# Reading a nanobody interface with a Jannaschia DUF3572 protein

The starting design was a 122-residue nanobody (VHH) that sat with all three of its binding loops, the CDRs, against a mostly helical surface of the target, a DUF3572 domain-containing protein from Jannaschia. Every structure here, and every verdict on binding, was computed rather than measured.

Target sequence: MKQDDAEVIALNALAWIAGADLLDTFQSSTGVDRDTIRQAAQDPELLGAVLDFVMMDDDWVQGVCRAQSLRHETFLAARAALPGGQSPHWT

Starting design: QVQLQESGGGLVQPGGSLTLSCAASGYFIFLITVGWFRQAPGKENEGVAAIIGVRGDITYADSVKGRFTISRDNAKDTVYLRMNSLKPEDTAIYYCASVIPGGYSGRPEIYWGQGTQVTVSS

Modelled complex:
Amino acid sequence: MKQDDAEVIALNALAWIAGADLLDTFQSSTGVDRDTIRQAAQDPELLGAVLDFVMMDDDWVQGVCRAQSLRHETFLAARAALPGGQSPHWT
Amino acid sequence: QVQLQESGGGLVQPGGSLTLSCAASGYFIFLITVGWFRQAPGKENEGVAAIIGVRGDITYADSVKGRFTISRDNAKDTVYLRMNSLKPEDTAIYYCASVIPGGYSGRPEIYWGQGTQVTVSS
Repeated sequence: MKQDDAEVIALNALAWIAGADLLDTFQSSTGVDRDTIRQAAQDPELLGAVLDFVMMDDDWVQGVCRAQSLRHETFLAARAALPGGQSPHWT
Repeated sequence: QVQLQESGGGLVQPGGSLTLSCAASGYFIFLITVGWFRQAPGKENEGVAAIIGVRGDITYADSVKGRFTISRDNAKDTVYLRMNSLKPEDTAIYYCASVIPGGYSGRPEIYWGQGTQVTVSS
């Protein structure tokens, strides 16, 4: 998966977070402010953090994947294509 | 919850120009699809222009191509419709609408503004 395609998936996940009323929770969890969120299209590390946040809850992953018609494997591939996605952190 | 406020309508002569604004609150404009629609008296509602999703792909109705330009300002959470070379047949109430991801339901939600009147008459 190209990084550009993964960035779109992560931006749409951020849209899902906002639509699910999880934006305040996202900001509390990550420490980012609204100005940083407005620049998300130019911040691949933030977009990786968006997908990491979504992965904290299986229902959130299902919601994001449903909204974009993604398979779970495609969601994981998007995380891997963004900065920090090749971490040795597993399972 | 998103709220949309249109402004910029008015009376203009044929060949004139207007710029409509759609200010969003309660959401980031760059994360959603925003479109302009219009309804003339006795006619069905028709799509005019849209900026689609986070990619920002732009579409126009054939009747307005080359005359209307849609744009967005992400810092102000505002979408604009610049209308040039206006014709009497452009007379309508213009509405902005947004498509918001449905969150847990998975169904997109559509929000409409209250509309702004554009009148083109000699």

Residues are numbered sequentially along each chain, without an antibody numbering scheme. In the binder's CDR1, Y27 hydrogen-bonded to the backbone of target A15 and G19 and rested on A18. Binder F28 lay against target L23, R34, I37 and R38, binder F30 against target I37 and R38, and binder L31 against target L14 and A15.

From CDR2, V54 met target L11 and R55 met target V8. From CDR3, P101 covered target A15, the G103 backbone hydrogen-bonded to target W16, and Y104 packed against target W16, A20 and W60, with a hydrogen bond to the last. The binder's framework also reached target R38, through a backbone hydrogen bond from N74 and a salt bridge from D77.

Each trial made replacements in the best design so far, called the reference, and was compared with it.

## Trial 1: R55K

The R55K variant was assessed first, and its predicted binding was on par with that of the reference. Lysine leaned on target V8 as arginine had, although binder F30 lost its packing against target I37. Both side chains carry a positive charge on a long hydrocarbon stem, which may explain why either served beside a valine. The starting design remained the reference.

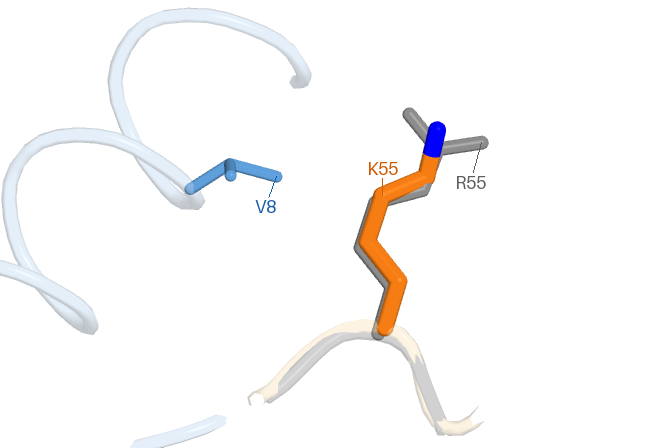
R55K beside target V8, with the old side chain in gray, the new one in orange and the target in blue. Only one of the repeated predictions is pictured each time, with dashes for its possible hydrogen bonds; only those that persist from model to model count as bonds in the text.

## Trial 2: F30V and I100N

Carrying F30V and I100N, the binder was predicted to attach more firmly. Where phenylalanine had packed against target I37 and R38, the smaller valine only grazed them, along with target L11 and A41. Position 100, in CDR3, had no steady target contact before or after.

Elsewhere, binder V54 gained packing against target N12, and binder D77 against target R38. Binder N74 lost its hydrogen bond to target R38, and binder Y104 its packing against target W60. The interface may have settled differently, but neither replacement was tested alone, so neither can take the credit. Both were carried forward.

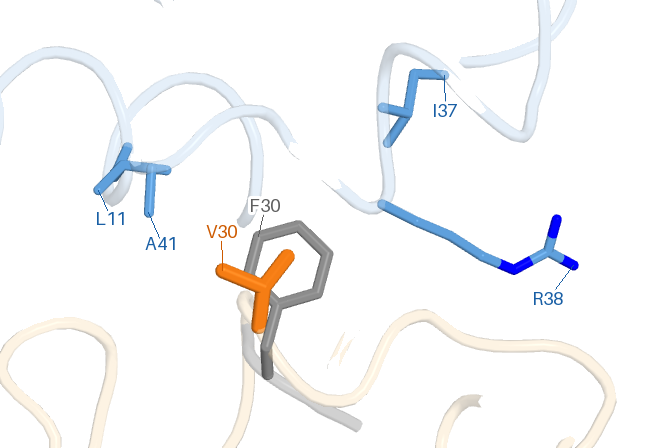
F30V with target L11, I37, R38 and A41.

## Trial 3: I32L

With I32L made, the binder was expected to bind worse. Neither side chain at this CDR1 position touched the target steadily, yet binder Y27 lost its hydrogen bond to the backbone of target A15. Leucine branches one carbon farther from the backbone than isoleucine, and that difference may have shifted the loop. I32 was kept.

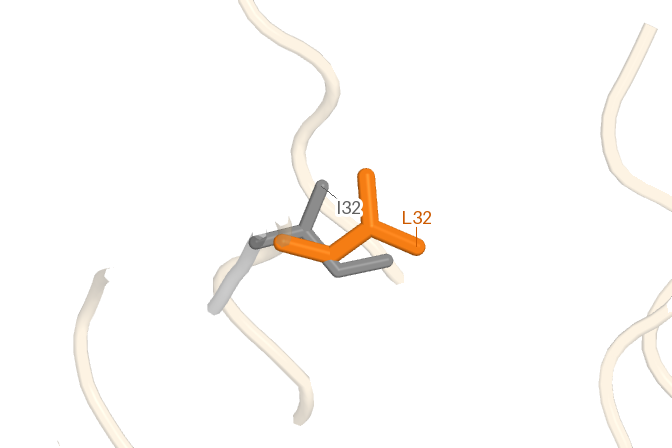
I32L, with no target residue near enough to be drawn.

## Trial 4: Y104W

For the Y104W variant, computed binding was stronger than that of the reference. Tyrosine had packed against target W16 and A20 and hydrogen-bonded to W60. Tryptophan kept that packing, extended it to target D59 and W60, and hydrogen-bonded instead to the backbone of target A20. Its larger ring system probably covered this aromatic patch more fully while still offering a hydrogen-bond donor. This variant became the reference.

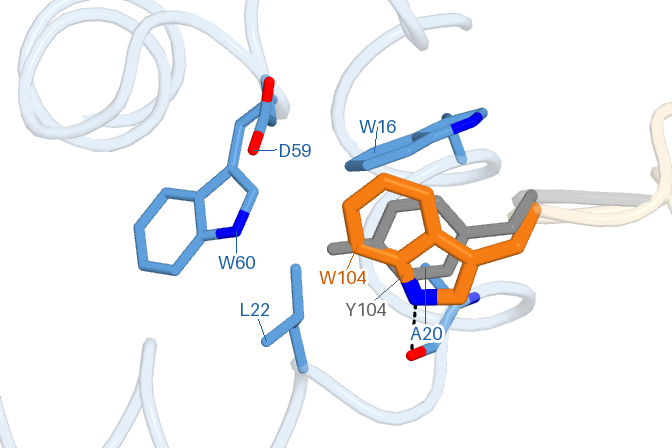
Y104W among target W16, A20, L22, D59 and W60.

## Trial 5: L31V

Carrying L31V, the binder was predicted to attach far less firmly. Valine still met target L14 and A15, just as leucine had, so the contact partners alone did not explain the drop. One possibility is that the shorter side chain filled this nonpolar spot less snugly. L31 stayed.

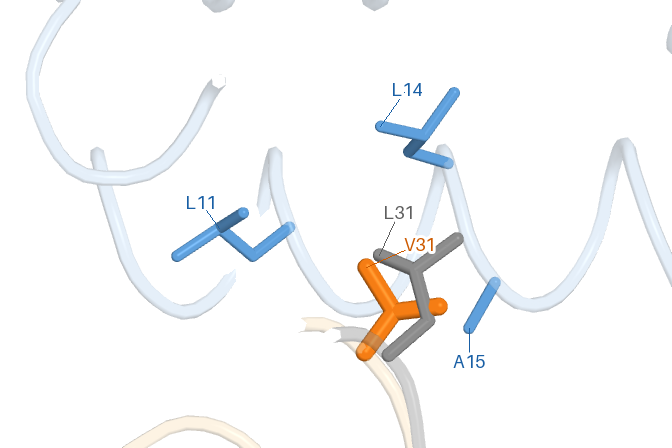
L31V with target L11, L14 and A15.

## Trial 6: P101L

Once P101L was made, the modelled binder bound worse. Leucine preserved proline's contact with target A15, so again no partner was lost. Proline's ring restricts the backbone, and it may have held CDR3 in a useful shape that leucine could not maintain. The replacement was dropped.

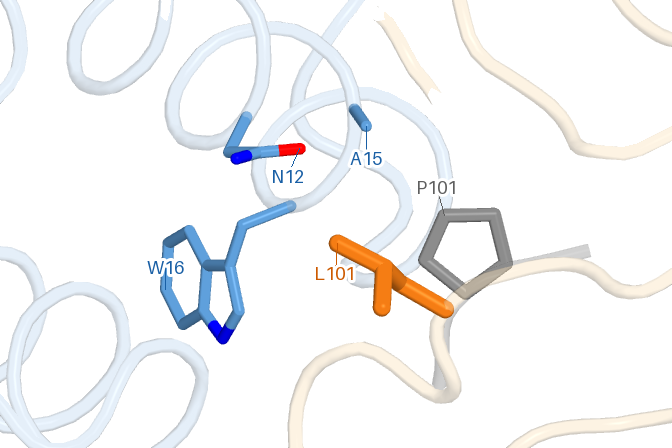
P101L with target N12, A15 and W16.

## Trial 7: F28Y and G103S

The variant with F28Y and G103S had predicted binding far weaker than that of the reference. Before the change, binder F28 lay against target L23, R34, I37 and R38, and the binder G103 backbone hydrogen-bonded to target W16. Afterward, the binder could not be placed reliably, leaving no new contacts to interpret. Tyrosine's added hydroxyl might have fitted poorly, or serine might have disturbed a bend that needed glycine, but the trial could not separate the two. Neither was kept.

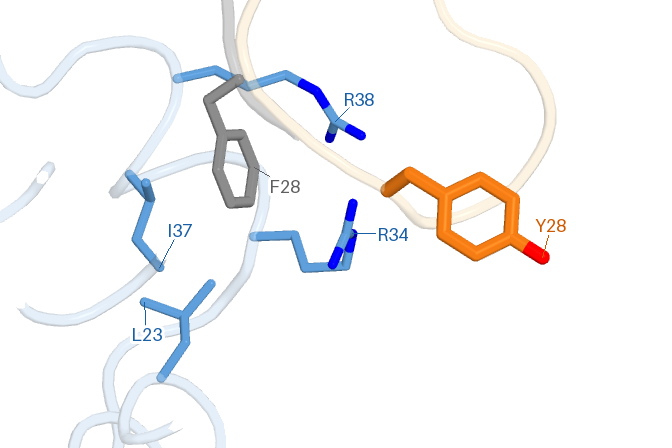
F28Y, with the variant overlaid on the earlier design's pose, beside target L23, R34, I37 and R38.

## Trial 8: R55K

Carrying R55K, now alongside F30V, I100N and Y104W, the binder was expected to attach about as firmly as the reference. Lysine again took over arginine's contact with target V8, suggesting that arginine's particular head group was not needed there. R55 remained in place.

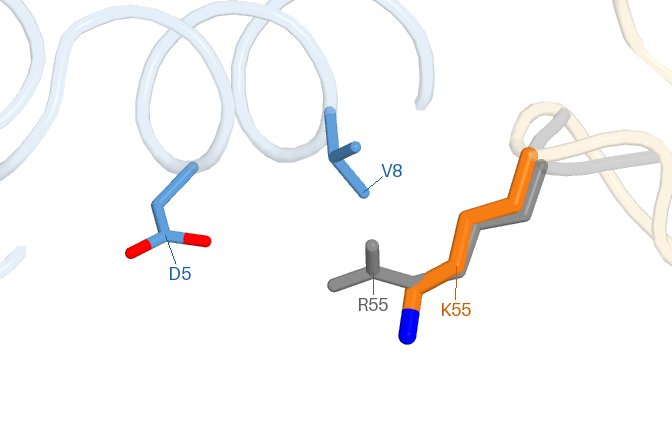
R55K near target D5 and V8.

## Trial 9: S105P

With S105P made, the binder was predicted to bind far worse. This CDR3 serine had no steady target contact, and the proline variant gave no dependable binding arrangement. Proline removes a backbone hydrogen-bond donor and limits how the chain can bend, so it may have distorted the stretch that presented binder G103 and W104. Serine was retained.

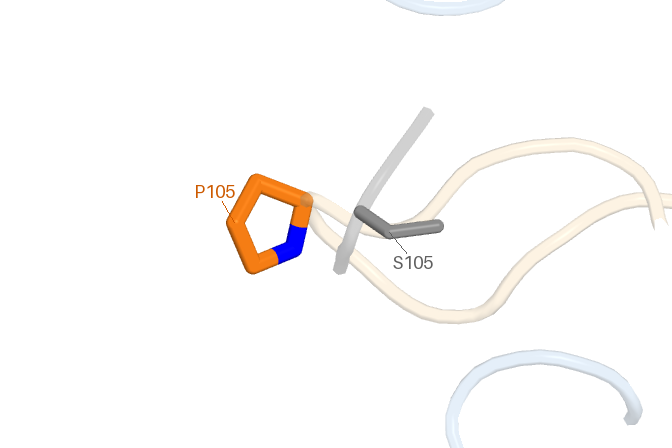
S105P, with no target residue close enough to appear.

## Trial 10: P101G

For the P101G variant, computed binding was far weaker than that of the reference. Proline's packing against target A15 gave way to a glancing contact with target G19, and binder Y27 lost its hydrogen bond to that same residue's backbone. Together with P101L, this suggested that proline supplied both a nonpolar surface and stiffness: leucine kept the first, whereas glycine offered neither. P101 stayed.

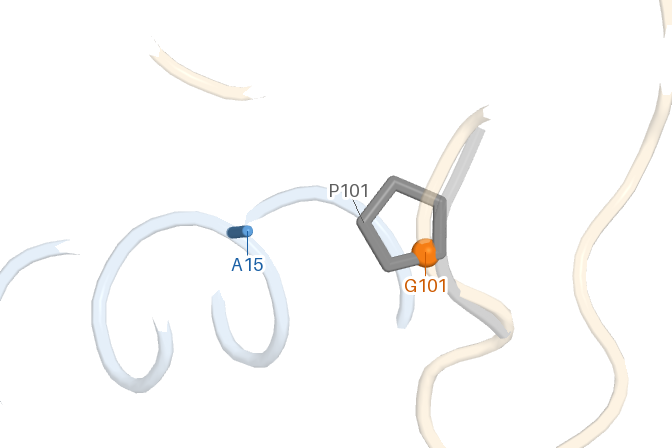
P101G beside target A15.

## Trial 11: F28E

Carrying F28E, the binder was predicted to hold the target far less firmly. Phenylalanine had rested on target L23, R34, I37 and R38, while the glutamate variant could not be positioned with confidence. Nearby arginines can seem to invite a negative charge, but their stems, together with leucine and isoleucine, probably formed a surface better suited to a nonpolar ring. The reference was unchanged.

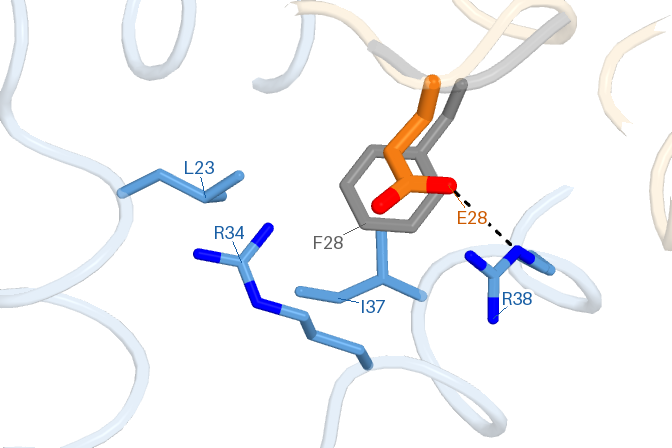
F28E with target L23, R34, I37 and R38.

## Trial 12: F28P

When F28P was made, the modelled binder bound far worse. Proline kept contact with target L23 and I37 but no longer reached R34 or R38. Binder V30 gained packing against target R38, which evidently did not compensate. The small proline ring probably covered too little of the patch, and it may also have bent CDR1. It was not carried forward.

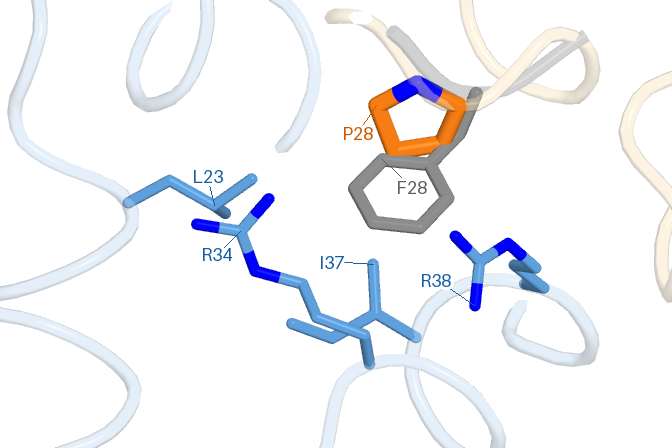
F28P with target L23, R34, I37 and R38.

## Trial 13: F28H

The F28H variant was assessed next, and its predicted binding was far weaker than that of the reference. No trustworthy placement emerged to compare with phenylalanine's packing against target L23, R34, I37 and R38. Histidine is aromatic but smaller and more polar, so a flat ring alone was apparently not enough. F28 was kept.

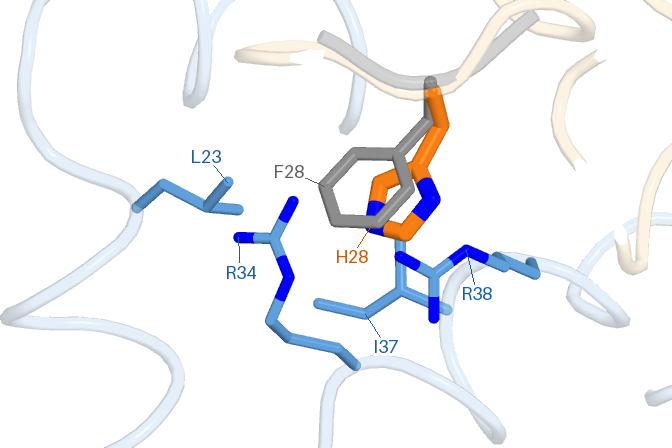
F28H, with the variant laid onto the earlier design's pose, beside target L23, R34, I37 and R38.

## Trial 14: R55H

Carrying R55H, the binder was expected to attach less firmly. Histidine touched target V8, as arginine and lysine had, so that contact did not account for the difference. The position may prefer a long, flexible, positively charged side chain to a compact and usually neutral ring. R55 stayed.

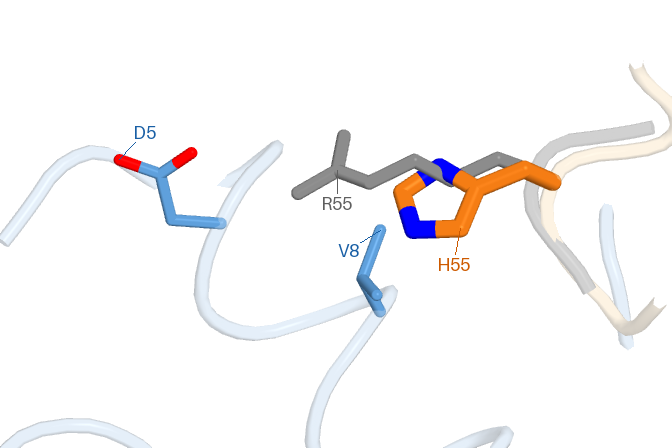
R55H near target D5 and V8.

## Trial 15: F28R

With F28R made, the binder was predicted to bind far worse. Phenylalanine's seat on target L23, R34, I37 and R38 had no reliable counterpart in the variant, whose placement was uncertain. Arginine would bring a positive charge close to the target's own arginines. Since glutamate also fared badly, however, loss of the large nonpolar ring was the likelier shared cause. The replacement was set aside.

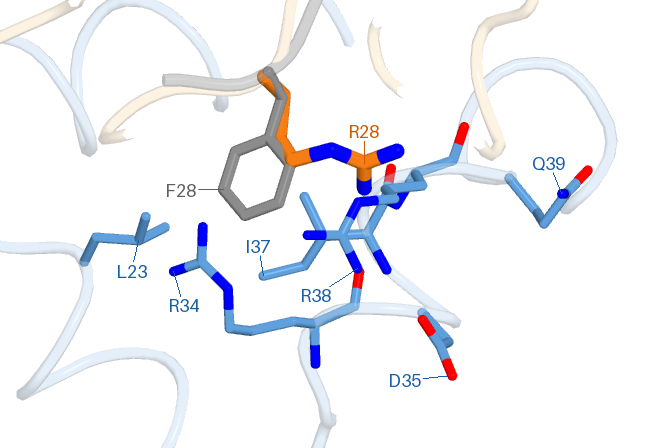
F28R, with the variant overlaid on the earlier design's pose, among target L23, R34, D35, I37, R38 and Q39.

## Trial 16: Y27H

For the Y27H variant, computed binding was stronger than that of the reference. Tyrosine had hydrogen-bonded to the backbone of target A15 and G19 and rested on A18, whereas histidine only brushed target A18 and R34. These contacts did not explain the gain, though the result suggested that tyrosine's hydrogen bonds were dispensable. Y27H was carried forward.

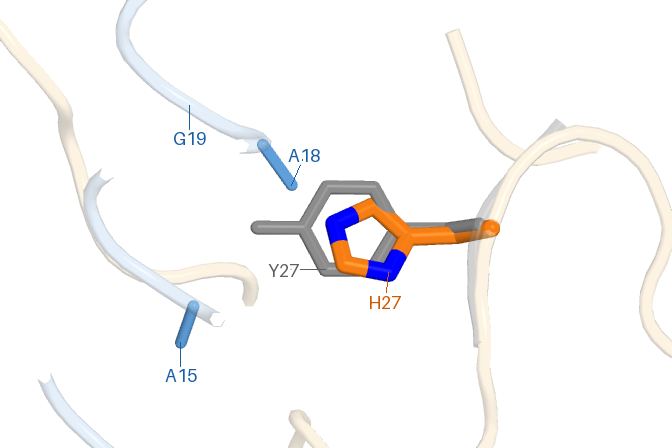
Y27H with target A15, A18 and G19.

## The final design

The best design overall combined Y27H, F30V, I100N and Y104W. It was predicted to bind far better than the starting design, and its interface was modelled with confidence.

Final sequence: QVQLQESGGGLVQPGGSLTLSCAASGHFIVLITVGWFRQAPGKENEGVAAIIGVRGDITYADSVKGRFTISRDNAKDTVYLRMNSLKPEDTAIYYCASVNPGGWSGRPEIYWGQGTQVTVSS

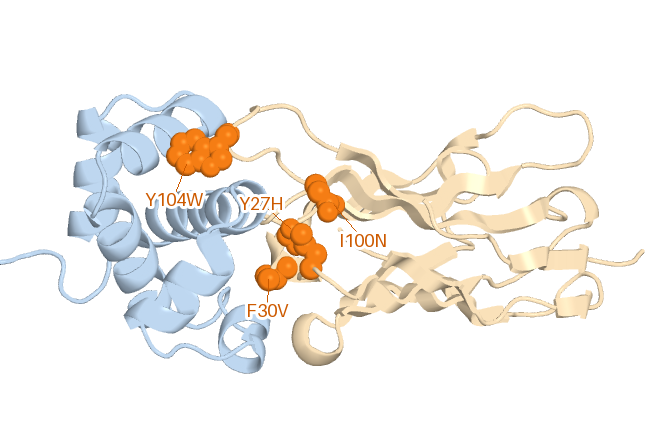
The whole final complex, with the target in pale blue, the binder in pale orange and the side chains that differ from the start as orange spheres.

## What this target wants from a binder

The predictions favored closely fitted nonpolar side chains from CDR1 and CDR3. In CDR1, that meant phenylalanine at 28 against target L23, R34, I37 and R38, and leucine at 31 against target L14 and A15. In CDR3, it meant proline at 101 over target A15 and tryptophan at 104 across target W16, A20, D59 and W60.

Around this core, either arginine or lysine at binder position 55 suited target V8. The best design also retained binder V54 against target V8, L11 and N12, the binder G103 backbone bond to target W16, and the binder D77 salt bridge to target R38, though none was tested alone. Histidine was favored over tyrosine at binder position 27, and F30V and I100N were favored as a pair.

The predictions argued against charged or smaller side chains at binder position 28, valine at 31, leucine or glycine at 101, histidine at 55, and the combination of F28Y with G103S. They also disfavored I32L and S105P, so even positions with no steady target contact deserve care, probably because they shape the loops that meet the target.